User: What surface does this minibinder cover on its target, a leucine rich repeat variant from Demequina?

Target sequence: MARGFNYAPGASDEVELAGKPDLTRTMVQSLASGRNAVVREVIAQRGDLPLGTMVGLAHDRATEVRAALAANPAATEPVLEHLSTDRHVEVLHAVIANPQVPAGIVERLAFHRKDEVRSHAVRRLDELAPVHESVDHGTPELREREPMADVVPMRSQQVSLHDQGGPRPVRTAPVRGFLPAEEA

Starting binder: SDSDEELVEEFLEYIEEYFRAGEFPAIILYIKIAIHEVDDPEIKRILRKMLEAVEEKMRRSRR

The two are predicted to dock like this:
Amino acid sequence: MARGFNYAPGASDEVELAGKPDLTRTMVQSLASGRNAVVREVIAQRGDLPLGTMVGLAHDRATEVRAALAANPAATEPVLEHLSTDRHVEVLHAVIANPQVPAGIVERLAFHRKDEVRSHAVRRLDELAPVHESVDHGTPELREREPMADVVPMRSQQVSLHDQGGPRPVRTAPVRGFLPAEEA
Amino acid sequence: SDSDEELVEEFLEYIEEYFRAGEFPAIILYIKIAIHEVDDPEIKRILRKMLEAVEEKMRRSRR
């Protein structure tokens, strides 16, 4: 009783364990399910995450854990897509910055309601753009449509019978009234 | 192939536990990952059918 048996193994012991290179799948799963979010955050950075563990971390309650997974180069495309709808901008920023992020995800985030997310996504798209002889700026030797039309469904204009309007104008003109409660 | 087989075995173990707990969003994400990672188009087809079934079950159980 008075011998300090209530000394729980500190986070430093489990944090150190979570960083070791030779953990079994069972140990990774166990640490990923523990109560200490710092330990789960360290686990989320590993390159050897079992798929089920990735799924659990993608639904973790702690924003820092989800953000760590979003930044992880081992996060698969479906995981990044799931995290790209997160409510917390920290997670969205990590998705945008992920070295493996598919351009399509970043393109969608360029329409996000928060300006900081949109700005980050736009900058990221510039980094992801193919730099194929991009020195030409005034000489659009594009004989076909825009050279990037292939990235976008090039039949975006083929449907003349349908009122092509591209996507519905988002009516963002209407205020996003998020101001009142949106600090978040 | 071998990696597809391992993915399917791991998925089946995961599904059994999480389905019993009713954790449908996690199951849905796992199925999407499995579809992405598996090479065999027939296995992908089966997984897509499972995805639709779990999504429908989740919509019905929102009470």

Expert: It covers a mostly helical, largely nonpolar patch around target L51, G52, V55, P78 and V79, using its first two helices. All structures and outcomes here are computed predictions, not measurements.

User: Binder D39, in a loop, makes no lasting target contact. Does D39G weaken binding, as my colleague thinks?

Expert: No, predicted binding is comparable, so the start remains the baseline, our best design so far. G39 also stays clear of the target. Binder K32 gains contact with target P78, while binder H36 stops resting on target E77.

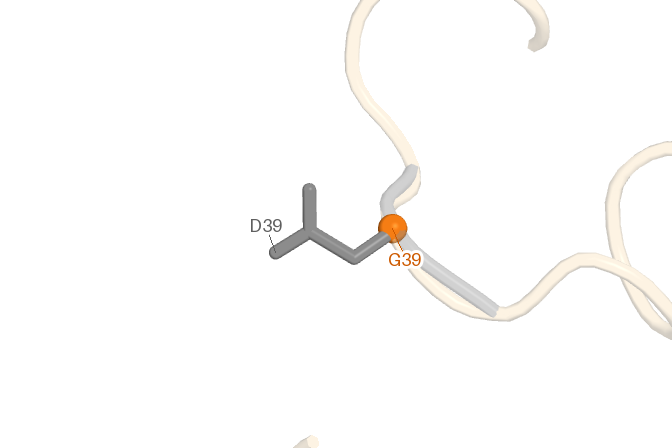
D39G, with old side chains gray, new ones orange and target residues blue, though none is near enough to draw here. The close-ups each come from a single predicted structure, whose polar contacts are dashed; a bond that most other predictions lack is treated as absent in the text.

User: Binder P25 grazes target H59, A26 grazes V55 and H59, and L29 rests against both plus P78 and H82. How is binding affected by P25T, A26K and L29Y together?

Expert: Very negatively, in the prediction. The candidate has no reliable placement. Tyrosine may be too bulky for leucine's site, but no mutation is isolated.

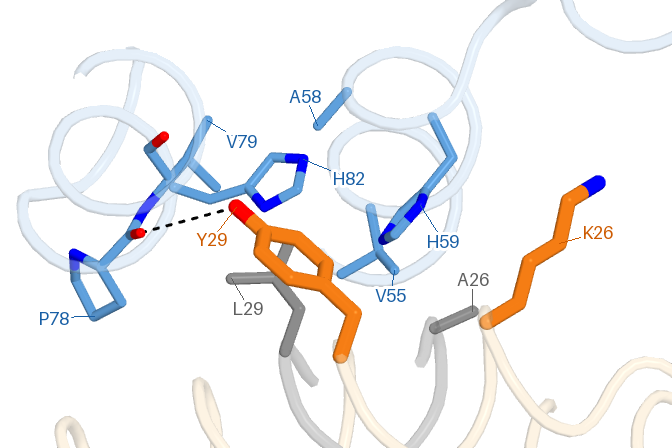
L29Y and A26K with target V55, A58, H59, P78, V79 and H82.

User: Binder L7 contacts target L51; E10 brushes R25, P50 and L51; I33 contacts L51, T76, P78 and V79. Tell me what combining L7M, E10W and I33V does to affinity.

Expert: It lowers predicted affinity. The binder shifts, with M7 keeping target L51 and W10 meeting R25 and P50. Binder V33 retains only target L51 and P78, so valine may be too short, though the other mutations could contribute.

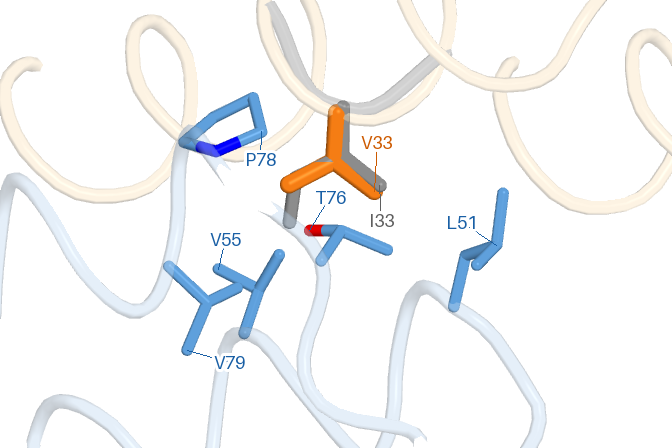
I33V with target L51, V55, T76, P78 and V79.

User: Binder E37 just reaches target T76. Does E37A enhance affinity?

Expert: No, predicted affinity is diminished. A37 has no lasting contact, and binder K32 picks up target P78. These small changes leave the decline unexplained.

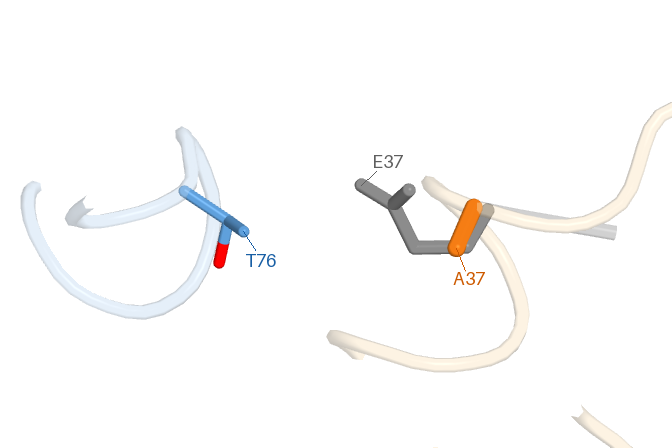
E37A with target T76.

User: Binder L7 leans on target L51. Is my colleague right that L7Y binds more poorly?

Expert: Yes, according to the prediction. The candidate's placement is uncertain; perhaps the ring fits less readily than a flexible side chain.

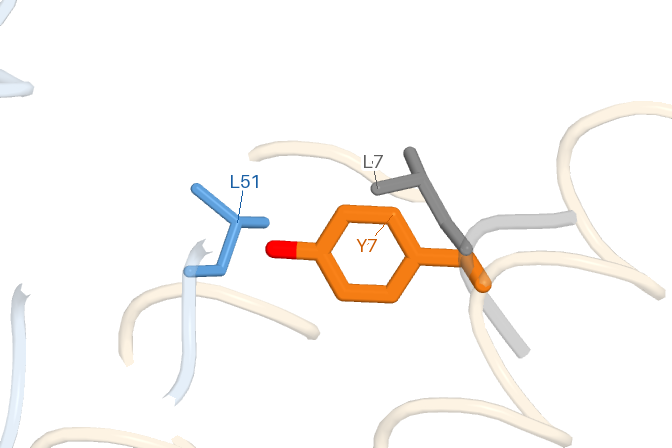
L7Y with target L51.

User: Binder I31 has no consistent target contact. How does I31A affect binding?

Expert: Positively, as modelled, and this becomes the baseline. A31 has no lasting contact either, and binder Y14 loses target V55, so the contacts don't explain the gain.

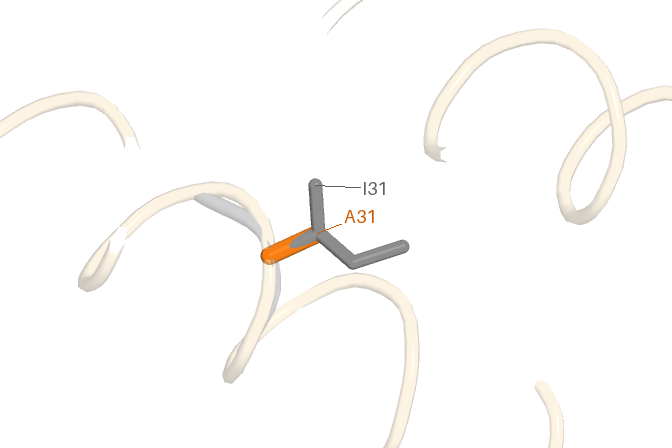
I31A, with no target residue close enough to draw.

User: Binder Y14 now rests on target G52. Tell me what Y14H does to affinity.

Expert: It sharply lowers predicted affinity. The binder moves, and H14 only skims target G52. Glycine leaves its backbone exposed, and a larger, less polar ring probably covers it better.

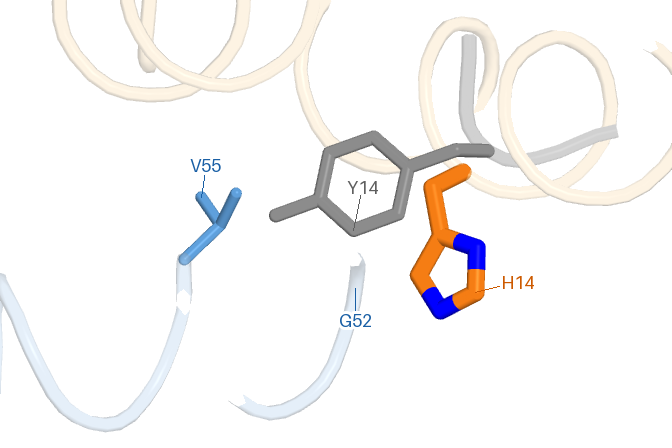
Y14H with target G52 and V55.

User: Binder Y30 covers target L51, G52 and V55. Does Y30H improve on the baseline?

Expert: No, computed binding is much weaker. In a shifted pose, H30 keeps target L51 and V55 but loses G52. Binder E10 gains hydrogen bonds to the target backbone at L51 and G52, which apparently cannot replace tyrosine's coverage.

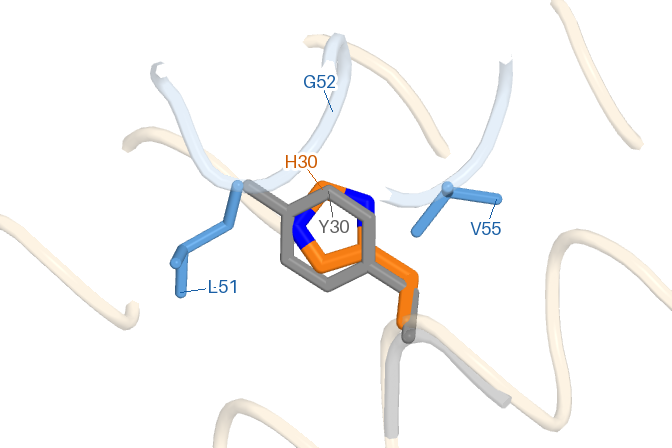
Y30H with target L51, G52 and V55.

User: Binder E52, in helix 3, lacks lasting target contacts. My colleague expects weaker binding from E52A. Do you?

Expert: No, predicted binding is comparable, and the baseline stays. The pose shifts, but A52 remains off the interface, which probably explains the tolerance.

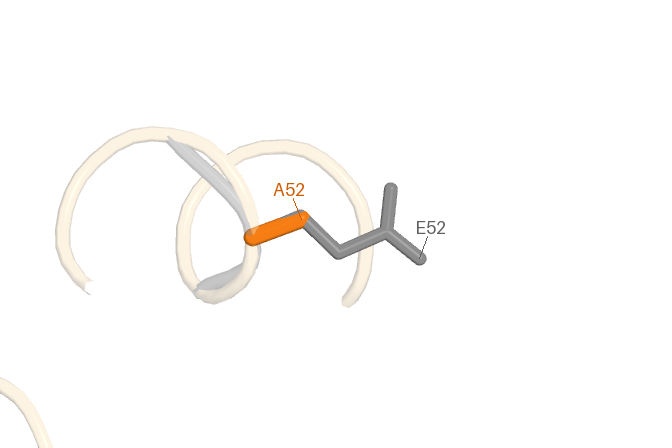
E52A, with no target residue near enough to show.

User: Binder L29 sits against target V55, H59, P78 and H82. How does binding respond to L29E?

Expert: It is predicted to suffer greatly, and no dependable pose emerges. Burying a carboxylate against valine and proline is likely costly.

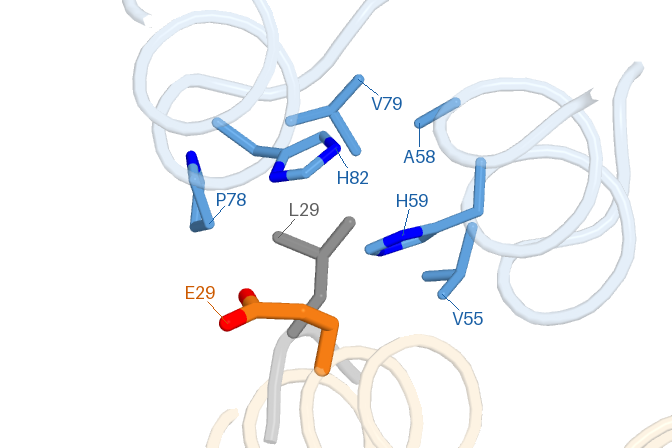
L29E with target V55, A58, H59, P78, V79 and H82.

User: Binder E6 and E13, in helix 1, lack lasting contacts, while A26 grazes target V55 and H59. What do E6R, E13A and A26K do to affinity?

Expert: They raise predicted affinity, and all three join the baseline. R6 and A13 stay off the target, while K26 lies against target V55 and H59. As the binder shifts, its Y14 hydrogen-bonds to target Q29 and its Y18 meets target V55. Lysine's reach may help, as may the reduced negative charge, but the credit cannot be divided. A26K also appears in the earlier losing trio, which points suspicion there toward L29Y or P25T.

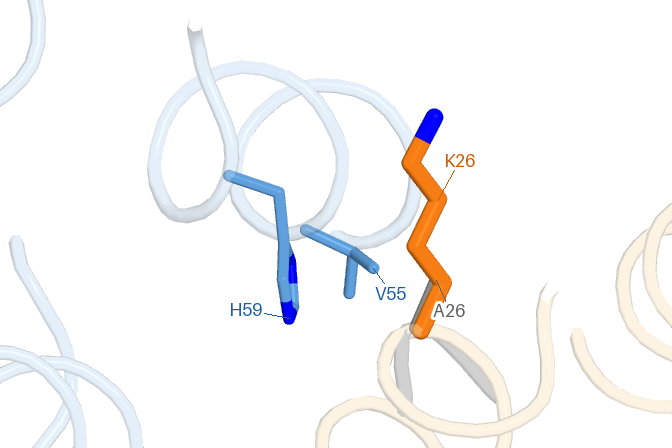
A26K with target V55 and H59.

User: Binder K32 brushes target P78, and I33 contacts target L51, P78 and V79. Does K32R with I33K enhance affinity?

Expert: No, expected affinity is greatly diminished, and the candidate cannot be placed reliably. K32R conserves charge, so lysine in isoleucine's nonpolar site is the likelier cause.

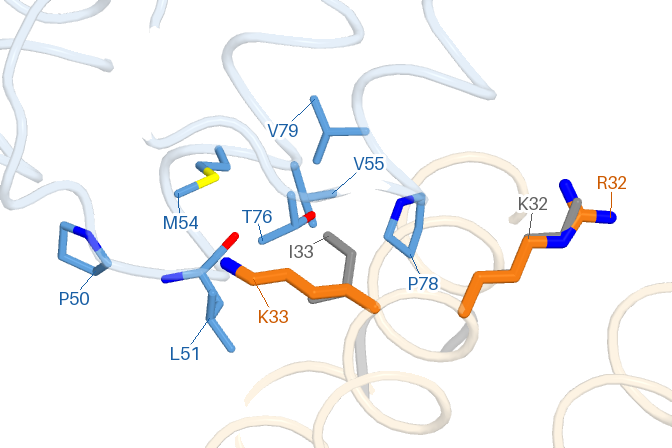
I33K and K32R on the earlier pose, with target P50, L51, M54, V55, T76, P78 and V79.

User: Binder Y14 touches target G52 and hydrogen-bonds to Q29; binder M58, in helix 3, has no lasting contact. Does Y14F with M58D bind more poorly, as my colleague suspects?

Expert: No, it is predicted to bind more strongly, and becomes the baseline. The pose shifts, and F14 covers target G52 and V55 without the hydrogen bond. Binder Y18 leaves V55, and D58 stays off the target. The ring seems to matter more than the hydroxyl, although M58D may contribute.

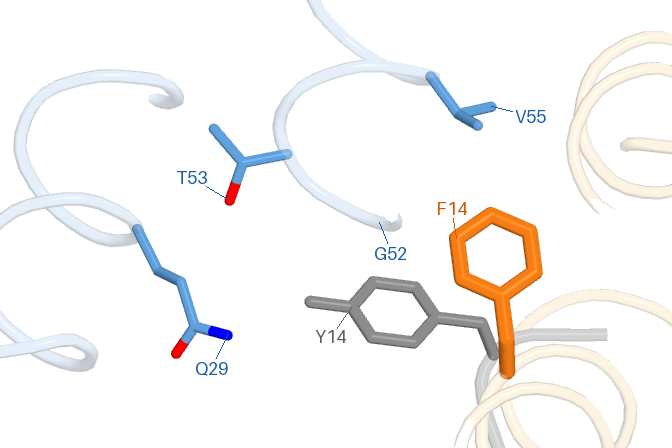
Y14F with target Q29, G52, T53 and V55.

User: Binder P25 skims target H59, and Y30 covers target L51, G52 and V55. How is binding affected by P25Q with Y30H?

Expert: Modelled binding falls steeply. Q25 still only skims target H59, while H30 again misses G52. Given its effect alone, Y30H is the probable cause.

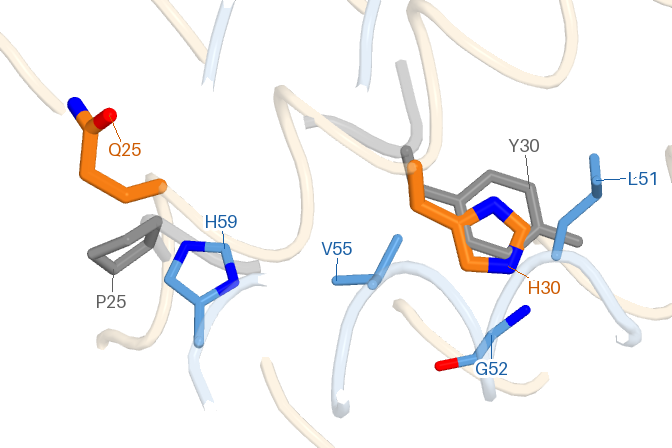
Y30H and P25Q with target L51, G52, V55 and H59.

User: Binder Y30 covers that same patch, and I33 meets target L51, P78 and V79. Tell me what Y30H with I33M does to affinity.

Expert: It lowers predicted affinity greatly. The binder shifts, and M33 keeps isoleucine's partners while adding target M54. H30 again loses target G52, which probably matters more.

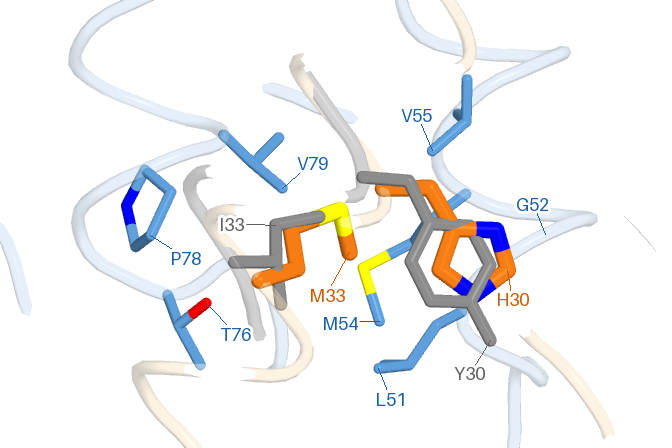
I33M and Y30H with target L51, G52, M54, V55, T76, P78 and V79.

User: Binder P25 grazes target H59, I33 meets target L51, P78 and V79, and binder E55 lacks lasting contacts. Do P25Q, I33M and E55Q together enhance affinity?

Expert: No, computed affinity is diminished. The pose shifts and M33 again adds target M54, while binder Q25 and Q55 gain nothing. Flexible methionine may fit less snugly, or losing proline may alter helix 2.

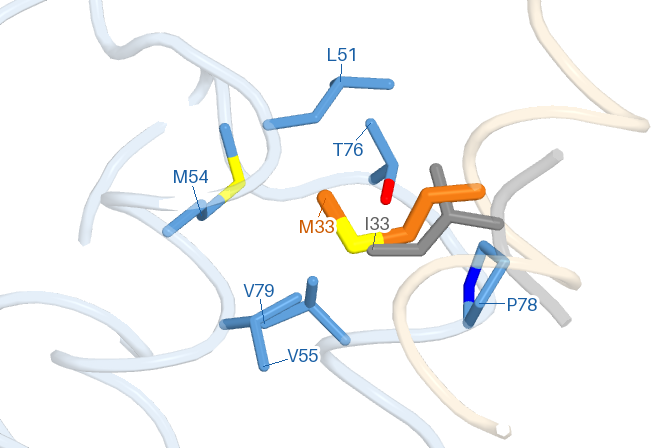
I33M with target L51, M54, V55, T76, P78 and V79.

User: Which design comes out best, and what does this target want?

Expert: The best carries E6R, E13A, Y14F, A26K, I31A and M58D. Its predicted binding is far better than the start's, with a confidently modelled interface.

Final sequence: SDSDERLVEEFLAFIEEYFRAGEFPKIILYAKIAIHEVDDPEIKRILRKMLEAVEEKDRRSRR

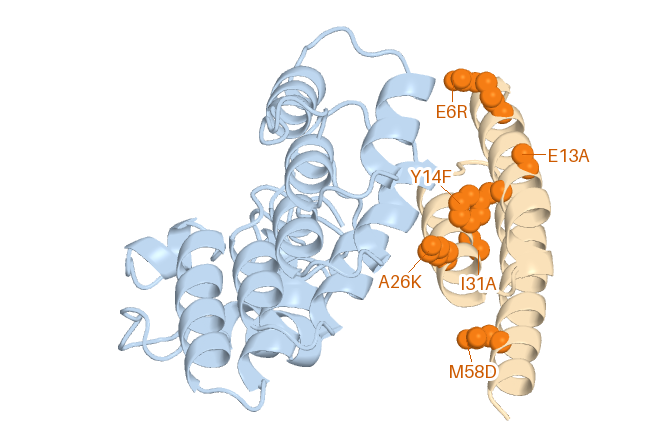
The final complex, with the target pale blue, the binder pale orange and side chains that differ from the start as orange spheres.

The predictions favor a nonpolar center. Binder F14 and Y30 lay aromatic rings over target G52 and V55. Aliphatic side chains suit the neighboring sites: binder L7 on target L51, L29 between V55, H59, P78 and H82, and I33 against L51, P78 and V79. Around them, binder K26 reaches target V55 and H59, binder E10 forms a salt bridge with target R25, and binder H36 hydrogen-bonds to target E77.

On the binder, the predictions disfavor histidine at 14 or 30, glutamate at 29, tyrosine at 7 and alanine at 37. Every candidate replacing I33 or P25 also fares worse, though always alongside other mutations. Preserving the central fit appears more valuable than adding contacts around it.